Scientist: A loop methionine sits in the binding site of this target, a secreted protein from Pseudomonas. What suits the surface around it?

The target sequence is: MKHQTLLISFLCCISLFANATDVPIKEGMSFVSARKALLQSGWKPNKTYSGEYGVENILMRKGFVEVESCSMGVQYCIFNYTKNNTCLGVGTVGEEIKDMRIYSWNFECPDVEQENLEK

The starting minibinder, 69 residues long, is: QLILRARYPLFEAARLQRRLRNYAREQGVPFEQDPDDPNAYRFTSPDGNYYKLRHTPDGYYDYYVYREQ

Folding the sequences together gives this model.
């Protein structure tokens, strides 16, 4: 009885660590370094932007096809990646690629053809 | 008449801004900085709804939708 309880608890901890998705980035890390680490860890750029205008187009022409959107005013950009059916959205702050720093990230998939602007 | 007010962190606001720009472009109207509020971007759709997205000092965005009379 007592040995089973300890084994169950230990197995749960092992399972958590064994199944963690590796995201080798930190808040404040340079975007260039973070992107390199992500690509080296098997994350792939996920192209979701199809517009013809704005900062997003400039970034895509420079090879950052994973850009989703950049906010106006304070430039906060979202870059999307995928690995093994997992989505990763990476948020940056900075005007130029060389100055961009990681601000946040999450595992939400990018919105597809969002329609309701009154939400 | 105000029909929606919501507050978004930067990540969600960047996505909303993309949708607003796409919608404005499809409607043939400019999505541009408010001349009276440098922290705000807005447009009026042809159907008379007015959309405004405003960056707040504490690092959020406020989103407003108004129905024009």
């Amino acid at each position: 009885m007592k040995h089973q309880t300890l084994l169950i608890s230990f197995l749960c901890c092992i399972s958590l660590f064994a199944n963690a998705t590796d995201v080798p980035i930190k808040e404040g890390m340079s975007f260039v370094s973070a992107r390199k680490a992500l690509l080296q860890s098997g994350w792939k750029p996920n192209k979701t932007y199809s517009g013809e205008y704005g900062v997003e187009n400039i970034l895509m022409r420079k090879g950052f096809v994973e850009v989703e959107s950049c906010s106006m005013g304070v430039q906060y950009c979202i870059f999307n990646y995928t690995k093994n059916n997992t989505c990763l959205g990476v948020g940056t702050v900075g005007e130029e690629i060389k100055d961009m720093r990681i601000y946040s990230w999450n595992f939400e998939c990018p919105d597809v053809e969002q329609e309701n602007l009154e939400k | 008449q105000l029909i929606l007010r919501a507050r978004y962190p930067l990540f969600e606001a960047a996505r909303l801004q993309r949708r607003l720009r796409n919608y404005a472009r499809e409607q043939g109207v400019p999505f541009e900085q408010d001349p009276d509020d440098p922290n705000a971007y807005r447009f009026t759709s042809p159907d008379g709804n007015y959309y405004k997205l405003r960056h707040t000092p504490d690092g959020y965005y406020d989103y407003y939708v108004y129905r024009e009379q």

Colleague: The structures are predicted and every outcome is inferred from them, so nothing here is measured. Each variant is compared with the template, the best design so far. Residues are the binder's unless marked as the target's.

Scientist: What about tyrosine 8 to phenylalanine, leucine 10 to glycine and phenylalanine 11 to tyrosine?

Colleague: Tyr8 has no lasting contact. On the helix, Leu10 meets target Tyr76 and Tyr103, and Phe11 covers target Ile78, Gly89, Val90, Gly91 and Asn106. The predicted effect is negative, with no reliable pose. Glycine removes packing surface, and a hydroxyl may suit that largely nonpolar patch poorly.

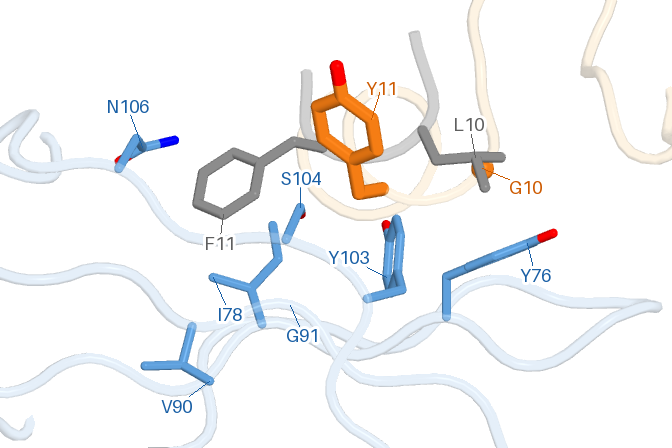
Leucine 10 to glycine and phenylalanine 11 to tyrosine near target Tyr76 and Ile78, with old side chains gray, new ones orange and target residues blue. The close-ups each come from a single predicted structure, whose polar contacts are dashed; the discussion ignores those that don't recur across predictions.

Scientist: And arginine 18 to glutamate, arginine 21 to lysine and histidine 55 to lysine?

Colleague: Arg18 touches target Ser69, Arg21 bonds to target Glu56 and the Cys70 backbone, and His55, on a strand, meets target Val74. This variant is predicted to destabilize the complex. Its placement is uncertain, but glutamate may be repelled by this acidic region.

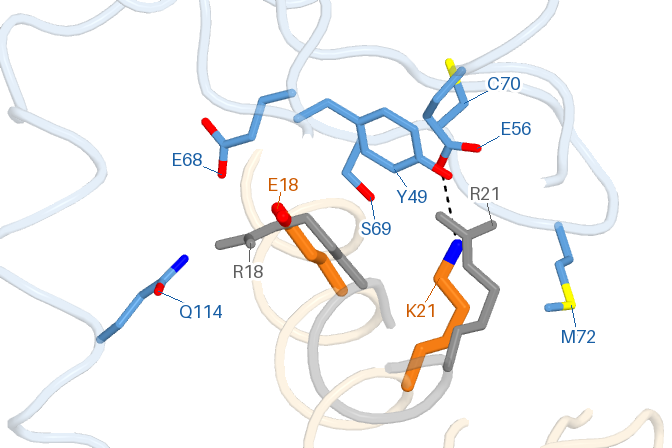
Arginine 18 to glutamate and arginine 21 to lysine, near target Glu56 and Ser69.

Scientist: Valine 29 to alanine with arginine 67 to alanine?

Colleague: Neither Val29, in a loop, nor Arg67, on the fourth strand, steadily touches the target. The pair is computed to be favorable and becomes the template. The alanines make no lasting contacts either. Tyr61 gains target Tyr76 while other contacts lapse, leaving the gain unexplained.

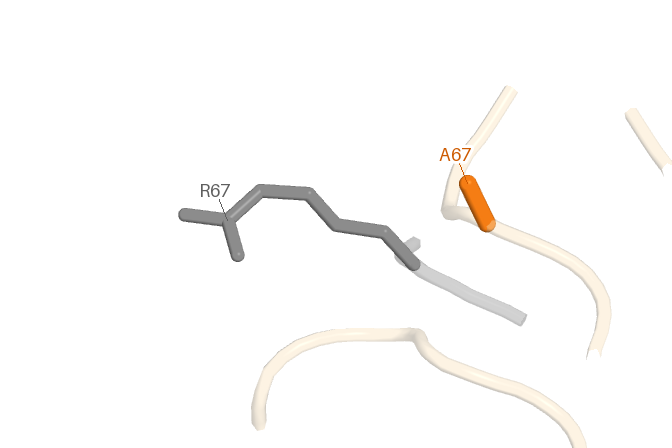
Arginine 67 to alanine, with no target residue near enough to draw.

Scientist: How about tyrosine 23 to lysine, glutamate 26 to glutamine and alanine 67 to arginine?

Colleague: Only Tyr23, on the helix, has a partner, target Leu117. The set is predicted to be tolerated, with little change, so the template stays. Lys23 keeps that contact and Arg67 pairs with target Glu118, so an added salt bridge need not improve a design.

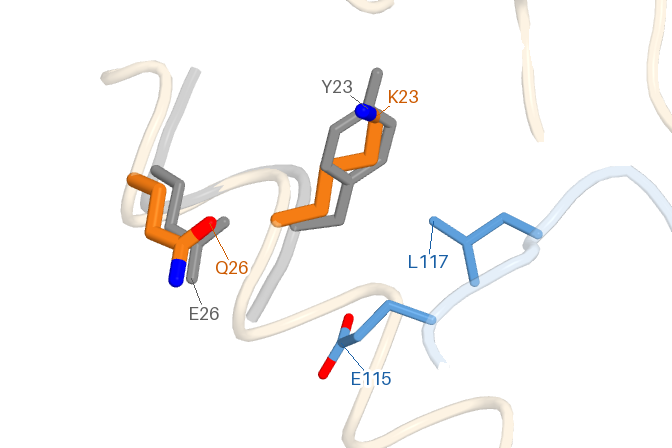
Tyrosine 23 to lysine and glutamate 26 to glutamine, near target Glu115 and Leu117.

Scientist: Glutamine 17 to valine and arginine 18 to tryptophan?

Colleague: Gln17 lies against target Ser71 and Met72, bonding to the latter's backbone. Arg18 meets target Tyr49 and bonds to target Ser69 and the Glu68 backbone. This is expected to be a much weaker binder. No dependable pose emerges; plausibly, these greasier side chains cannot reproduce the hydrogen bonds.

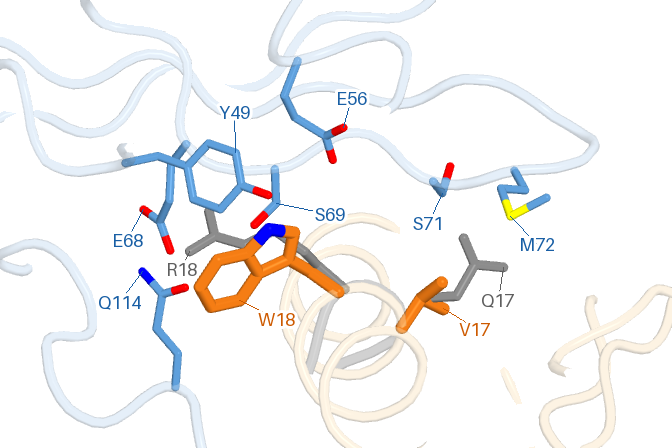
Glutamine 17 to valine and arginine 18 to tryptophan, overlaid on the template's pose near target Ser69 and Met72.

Scientist: What of leucine 4 to tryptophan, arginine 15 to tyrosine and arginine 19 to histidine?

Colleague: Leu4 touches target Glu118, while helical Arg15 and Arg19 form salt bridges with target Glu68 and Asp111 respectively. The predicted effect is strongly negative, and the binder's position is unresolved. Losing positive charge opposite those carboxylates is a likely cause.

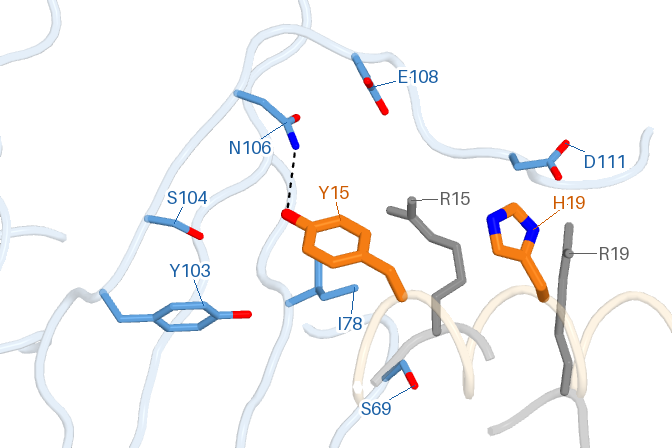
Arginine 15 to tyrosine and arginine 19 to histidine, near target Glu108 and Asp111.

Scientist: Leucine 10 to isoleucine, phenylalanine 11 to leucine and tyrosine 61 to threonine?

Colleague: Leu10 and strand residue Tyr61 share target Tyr76, and Phe11 covers the patch around target Ile78. The combination is computed to be unfavorable, without a trustworthy pose. Target glycines there probably leave a shallow surface that a flat ring covers better than leucine.

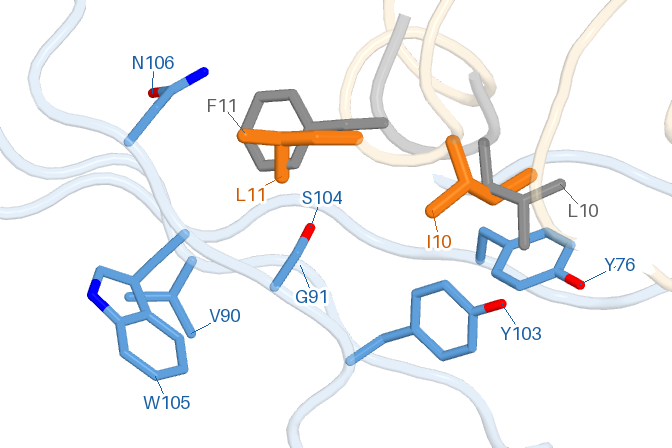
Leucine 10 to isoleucine and phenylalanine 11 to leucine, near target Tyr76 and Gly91.

Scientist: And proline 9 to glycine, tyrosine 23 to lysine and glutamate 26 to glutamine?

Colleague: Pro9, just before the helix, and Glu26 lack steady partners; Tyr23 meets target Leu117. This variant is predicted to stabilize the complex and is carried forward. Lys23 retains the contact, and Ala14 regains a backbone hydrogen bond to target Ser69. Glycine may let the helix settle, though the earlier Lys23 variant also differs at position 67.

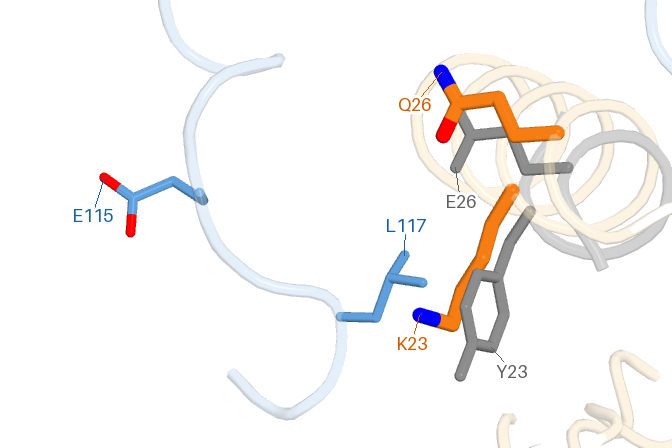
Tyrosine 23 to lysine and glutamate 26 to glutamine, beside target Glu115 and Leu117.

Scientist: Phenylalanine 11 to methionine, phenylalanine 31 to tyrosine and tyrosine 41 to asparagine?

Colleague: Phe11 rests on target Ile78, Gly89 and Asn106. Loop residue Phe31 and strand residue Tyr41 both touch target Met72. These substitutions are predicted to be very damaging. With no settled pose, I can only suspect that packing suffers at both patches.

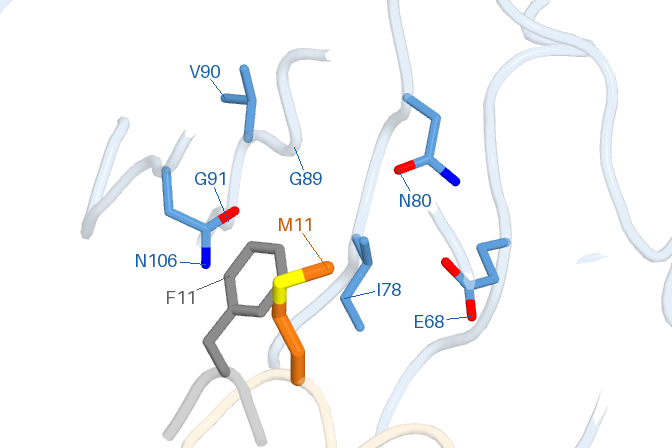
Phenylalanine 11 to methionine, near target Ile78 and Gly89.

Scientist: What happens with arginine 25 to asparagine, glutamine 26 to tyrosine and alanine 67 to arginine?

Colleague: Arg25, late in the helix, grazes target Glu52 and Tyr53; the others have no regular partner. The predicted effect is positive, giving a new template. The binder shifts, Asn25 meets target Tyr53, Tyr26 meets target Lys119, and Arg18 gains bonds to target Ser69 and Glu118. Arg67 stays free. The repositioning may help, but no substitution is isolated.

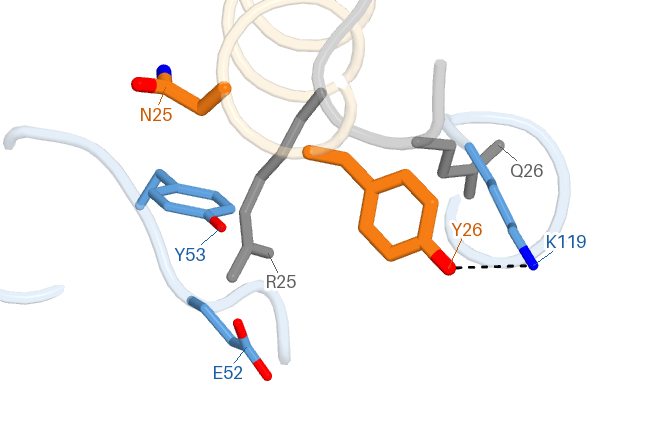
Arginine 25 to asparagine and glutamine 26 to tyrosine, near target Tyr53 and Lys119.

Scientist: Phenylalanine 11 to leucine, phenylalanine 31 to tyrosine and tyrosine 61 to serine?

Colleague: Those rings contact the target's Ile78 patch, Met72 and Tyr76 respectively. The variant is computed to be highly unfavorable and cannot be placed reliably. Like the earlier Leu11 variant, it removes rings at both 11 and 61, so either loss could matter.

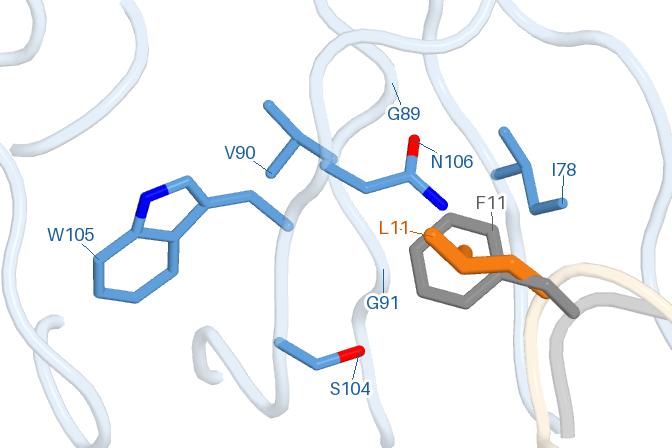
Phenylalanine 11 to leucine, near target Ile78 and Val90.

Scientist: Glutamine 17 to tyrosine, asparagine 22 to leucine and lysine 23 to glutamate?

Colleague: Gln17 hydrogen-bonds to the target's Met72 backbone, Asn22 to target Tyr49 and Glu118, and the Lys23 backbone to that of target Glu118. A far weaker binder is expected, with no clear pose. Lost hydrogen bonds and extra negative charge could both contribute.

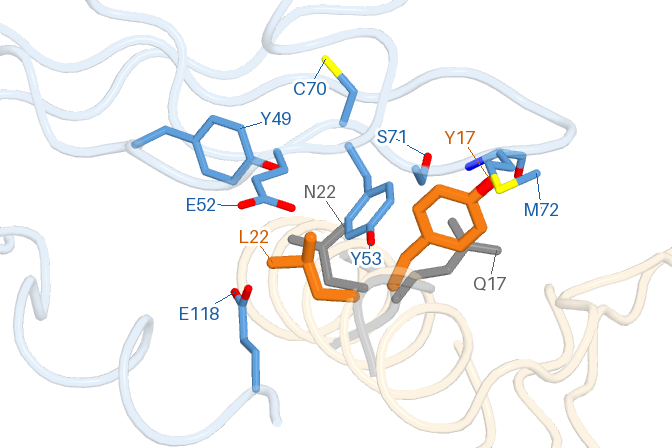
Glutamine 17 to tyrosine and asparagine 22 to leucine, overlaid on the template's pose near target Met72 and Glu118.

Scientist: How about asparagine 25 to arginine, tyrosine 26 to glutamate and tyrosine 61 to phenylalanine?

Colleague: They lie against target Tyr53, Lys119 and Tyr76 respectively. The set is predicted to destabilize the complex greatly. In a shifted pose, Arg25 keeps its partner, Glu26 and Phe61 lose theirs, and Arg18 loses its recently gained bonds. The missing hydroxyl or the added acid may be responsible.

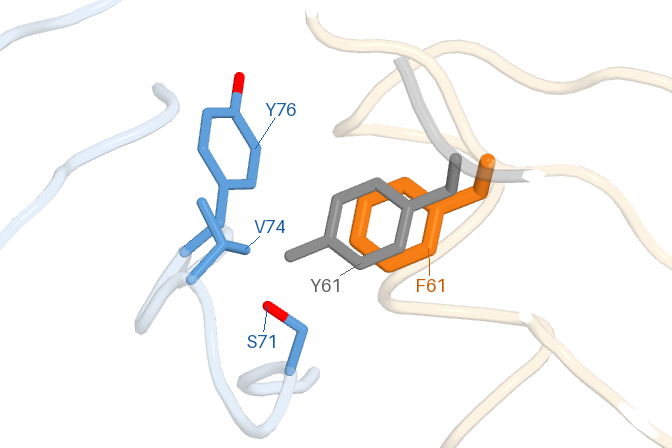
Tyrosine 61 to phenylalanine, near target Ser71, Val74 and Tyr76.

Scientist: Phenylalanine 31 to tyrosine with tyrosine 41 to glutamate?

Colleague: Both touch target Met72, and Tyr41 also meets target Gly73. The predicted effect is sharply negative. The binder moves and Tyr31 disengages, although Glu41 touches target Met72 and bonds to its backbone. That bond probably cannot replace aromatic packing around a methionine.

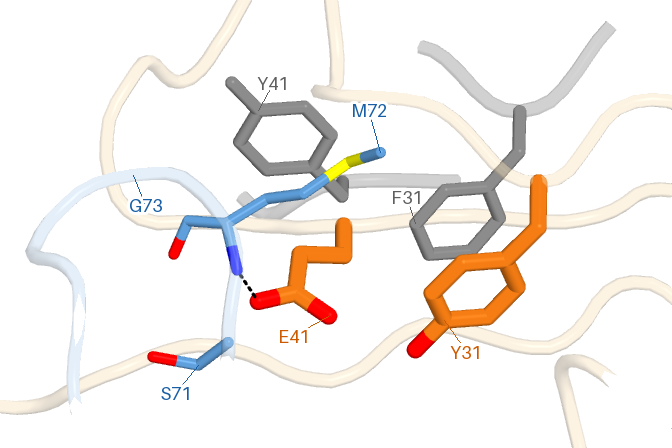
Phenylalanine 31 to tyrosine and tyrosine 41 to glutamate, near target Met72 and Gly73.

Scientist: Tyrosine 26 to glutamine and tyrosine 50 to valine?

Colleague: Tyr26 leans on target Lys119; Tyr50, on the third strand, has no persistent contact. The pair is predicted to be advantageous and becomes the template. Gln26 only brushes target Asn116, and Val50 stays clear. As the pose shifts, Leu10 gains target Val74, and Phe11 trades target Val90, Gly91 and Ser104 for Tyr76 and Asn106. The benefit therefore seems indirect.

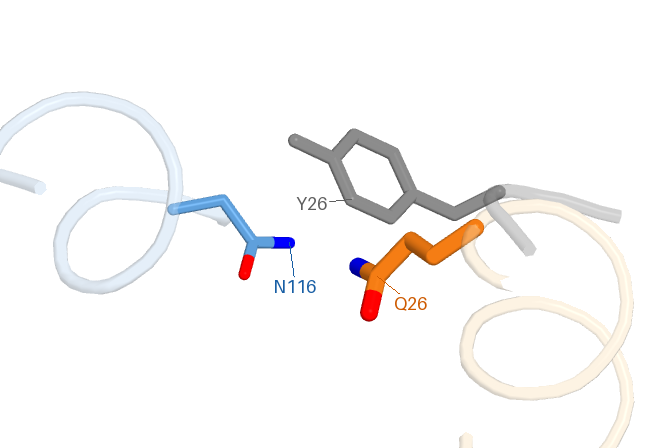
Tyrosine 26 to glutamine near target Asn116, with the old binder overlaid on the new pose.

Scientist: Alanine 14 to glutamine, arginine 19 to alanine and tyrosine 41 to valine?

Colleague: Ala14 sits against target Ile78 and bonds through its backbone to target Ser69. Arg19 pairs with target Asp111, and Tyr41 meets target Met72. The variant is predicted to be severely damaging, and its pose is uncertain. Glutamine may crowd a tight spot, while the other substitutions remove a charge and a ring.

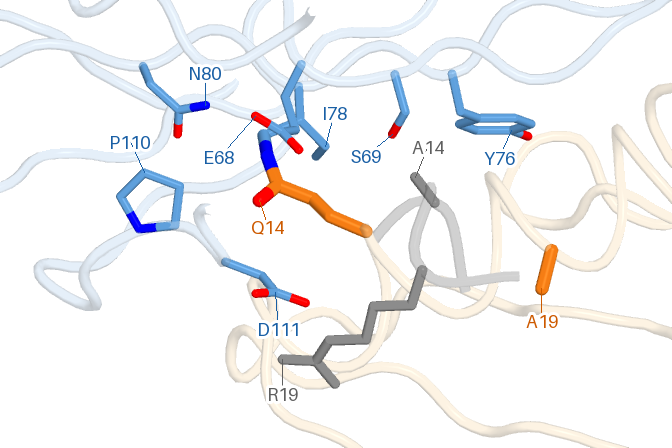
Alanine 14 to glutamine and arginine 19 to alanine, near target Ile78 and Asp111.

Scientist: Leucine 10 to proline and arginine 18 to lysine?

Colleague: Leu10 touches target Val74, Tyr76 and Tyr103; Arg18 bonds to target Tyr49, Glu52 and the Glu68 backbone. The predicted effect is roughly neutral, so the template stays. Pro10 keeps both tyrosines, and Lys18 bonds to target Thr48 and touches target Glu68. Proline often fits a helix's start and lysine preserves the charge, which may explain the tolerance.

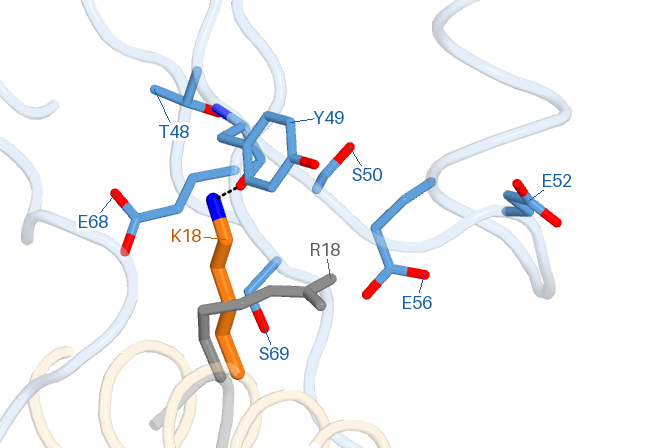
Arginine 18 to lysine, near target Thr48, Glu52 and Glu68.

Scientist: Which design ranks best overall?

Colleague: The template carrying Gln26 and Val50: QLILRARYGLFEAARLQRRLRNKANQQGAPFEQDPDDPNAYRFTSPDGNVYKLRHTPDGYYDYYVYREQ

It also differs from the start by Gly9, Lys23, Asn25 and Ala29. It is expected to be a far stronger binder, and its interface is confidently predicted, although all these substitutions lie outside the main contacts.

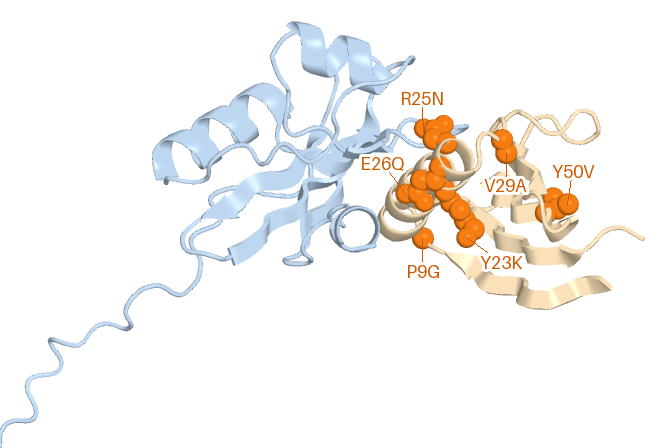
The final complex, with the target pale blue, the binder pale orange and side chains that differ from the start as orange spheres.

Scientist: So what does this target want from a binder?

Colleague: The predictions favor a helix with a nonpolar residue at 10 against the target's tyrosines, and phenylalanine at 11 and a small residue at 14 beside target Ile78. Glutamine at 17 bonds to the backbone of the target's methionine loop. Positive side chains answer the acids: Arg15 for target Glu68 and Glu108, Arg19 for target Asp111, and arginine or lysine at 18. From the strands, Tyr41 and His55 meet target Met72 and Val74, while Tyr61 hydrogen-bonds to that same loop.

They disfavor replacing the rings at 11, 41 and 61, losing the Tyr61 hydroxyl or the Gln17 amide, putting tyrosine at 31, enlarging Ala14, and stripping the helix's positive charge. Because the substitutions come in groups, each preference remains an inference.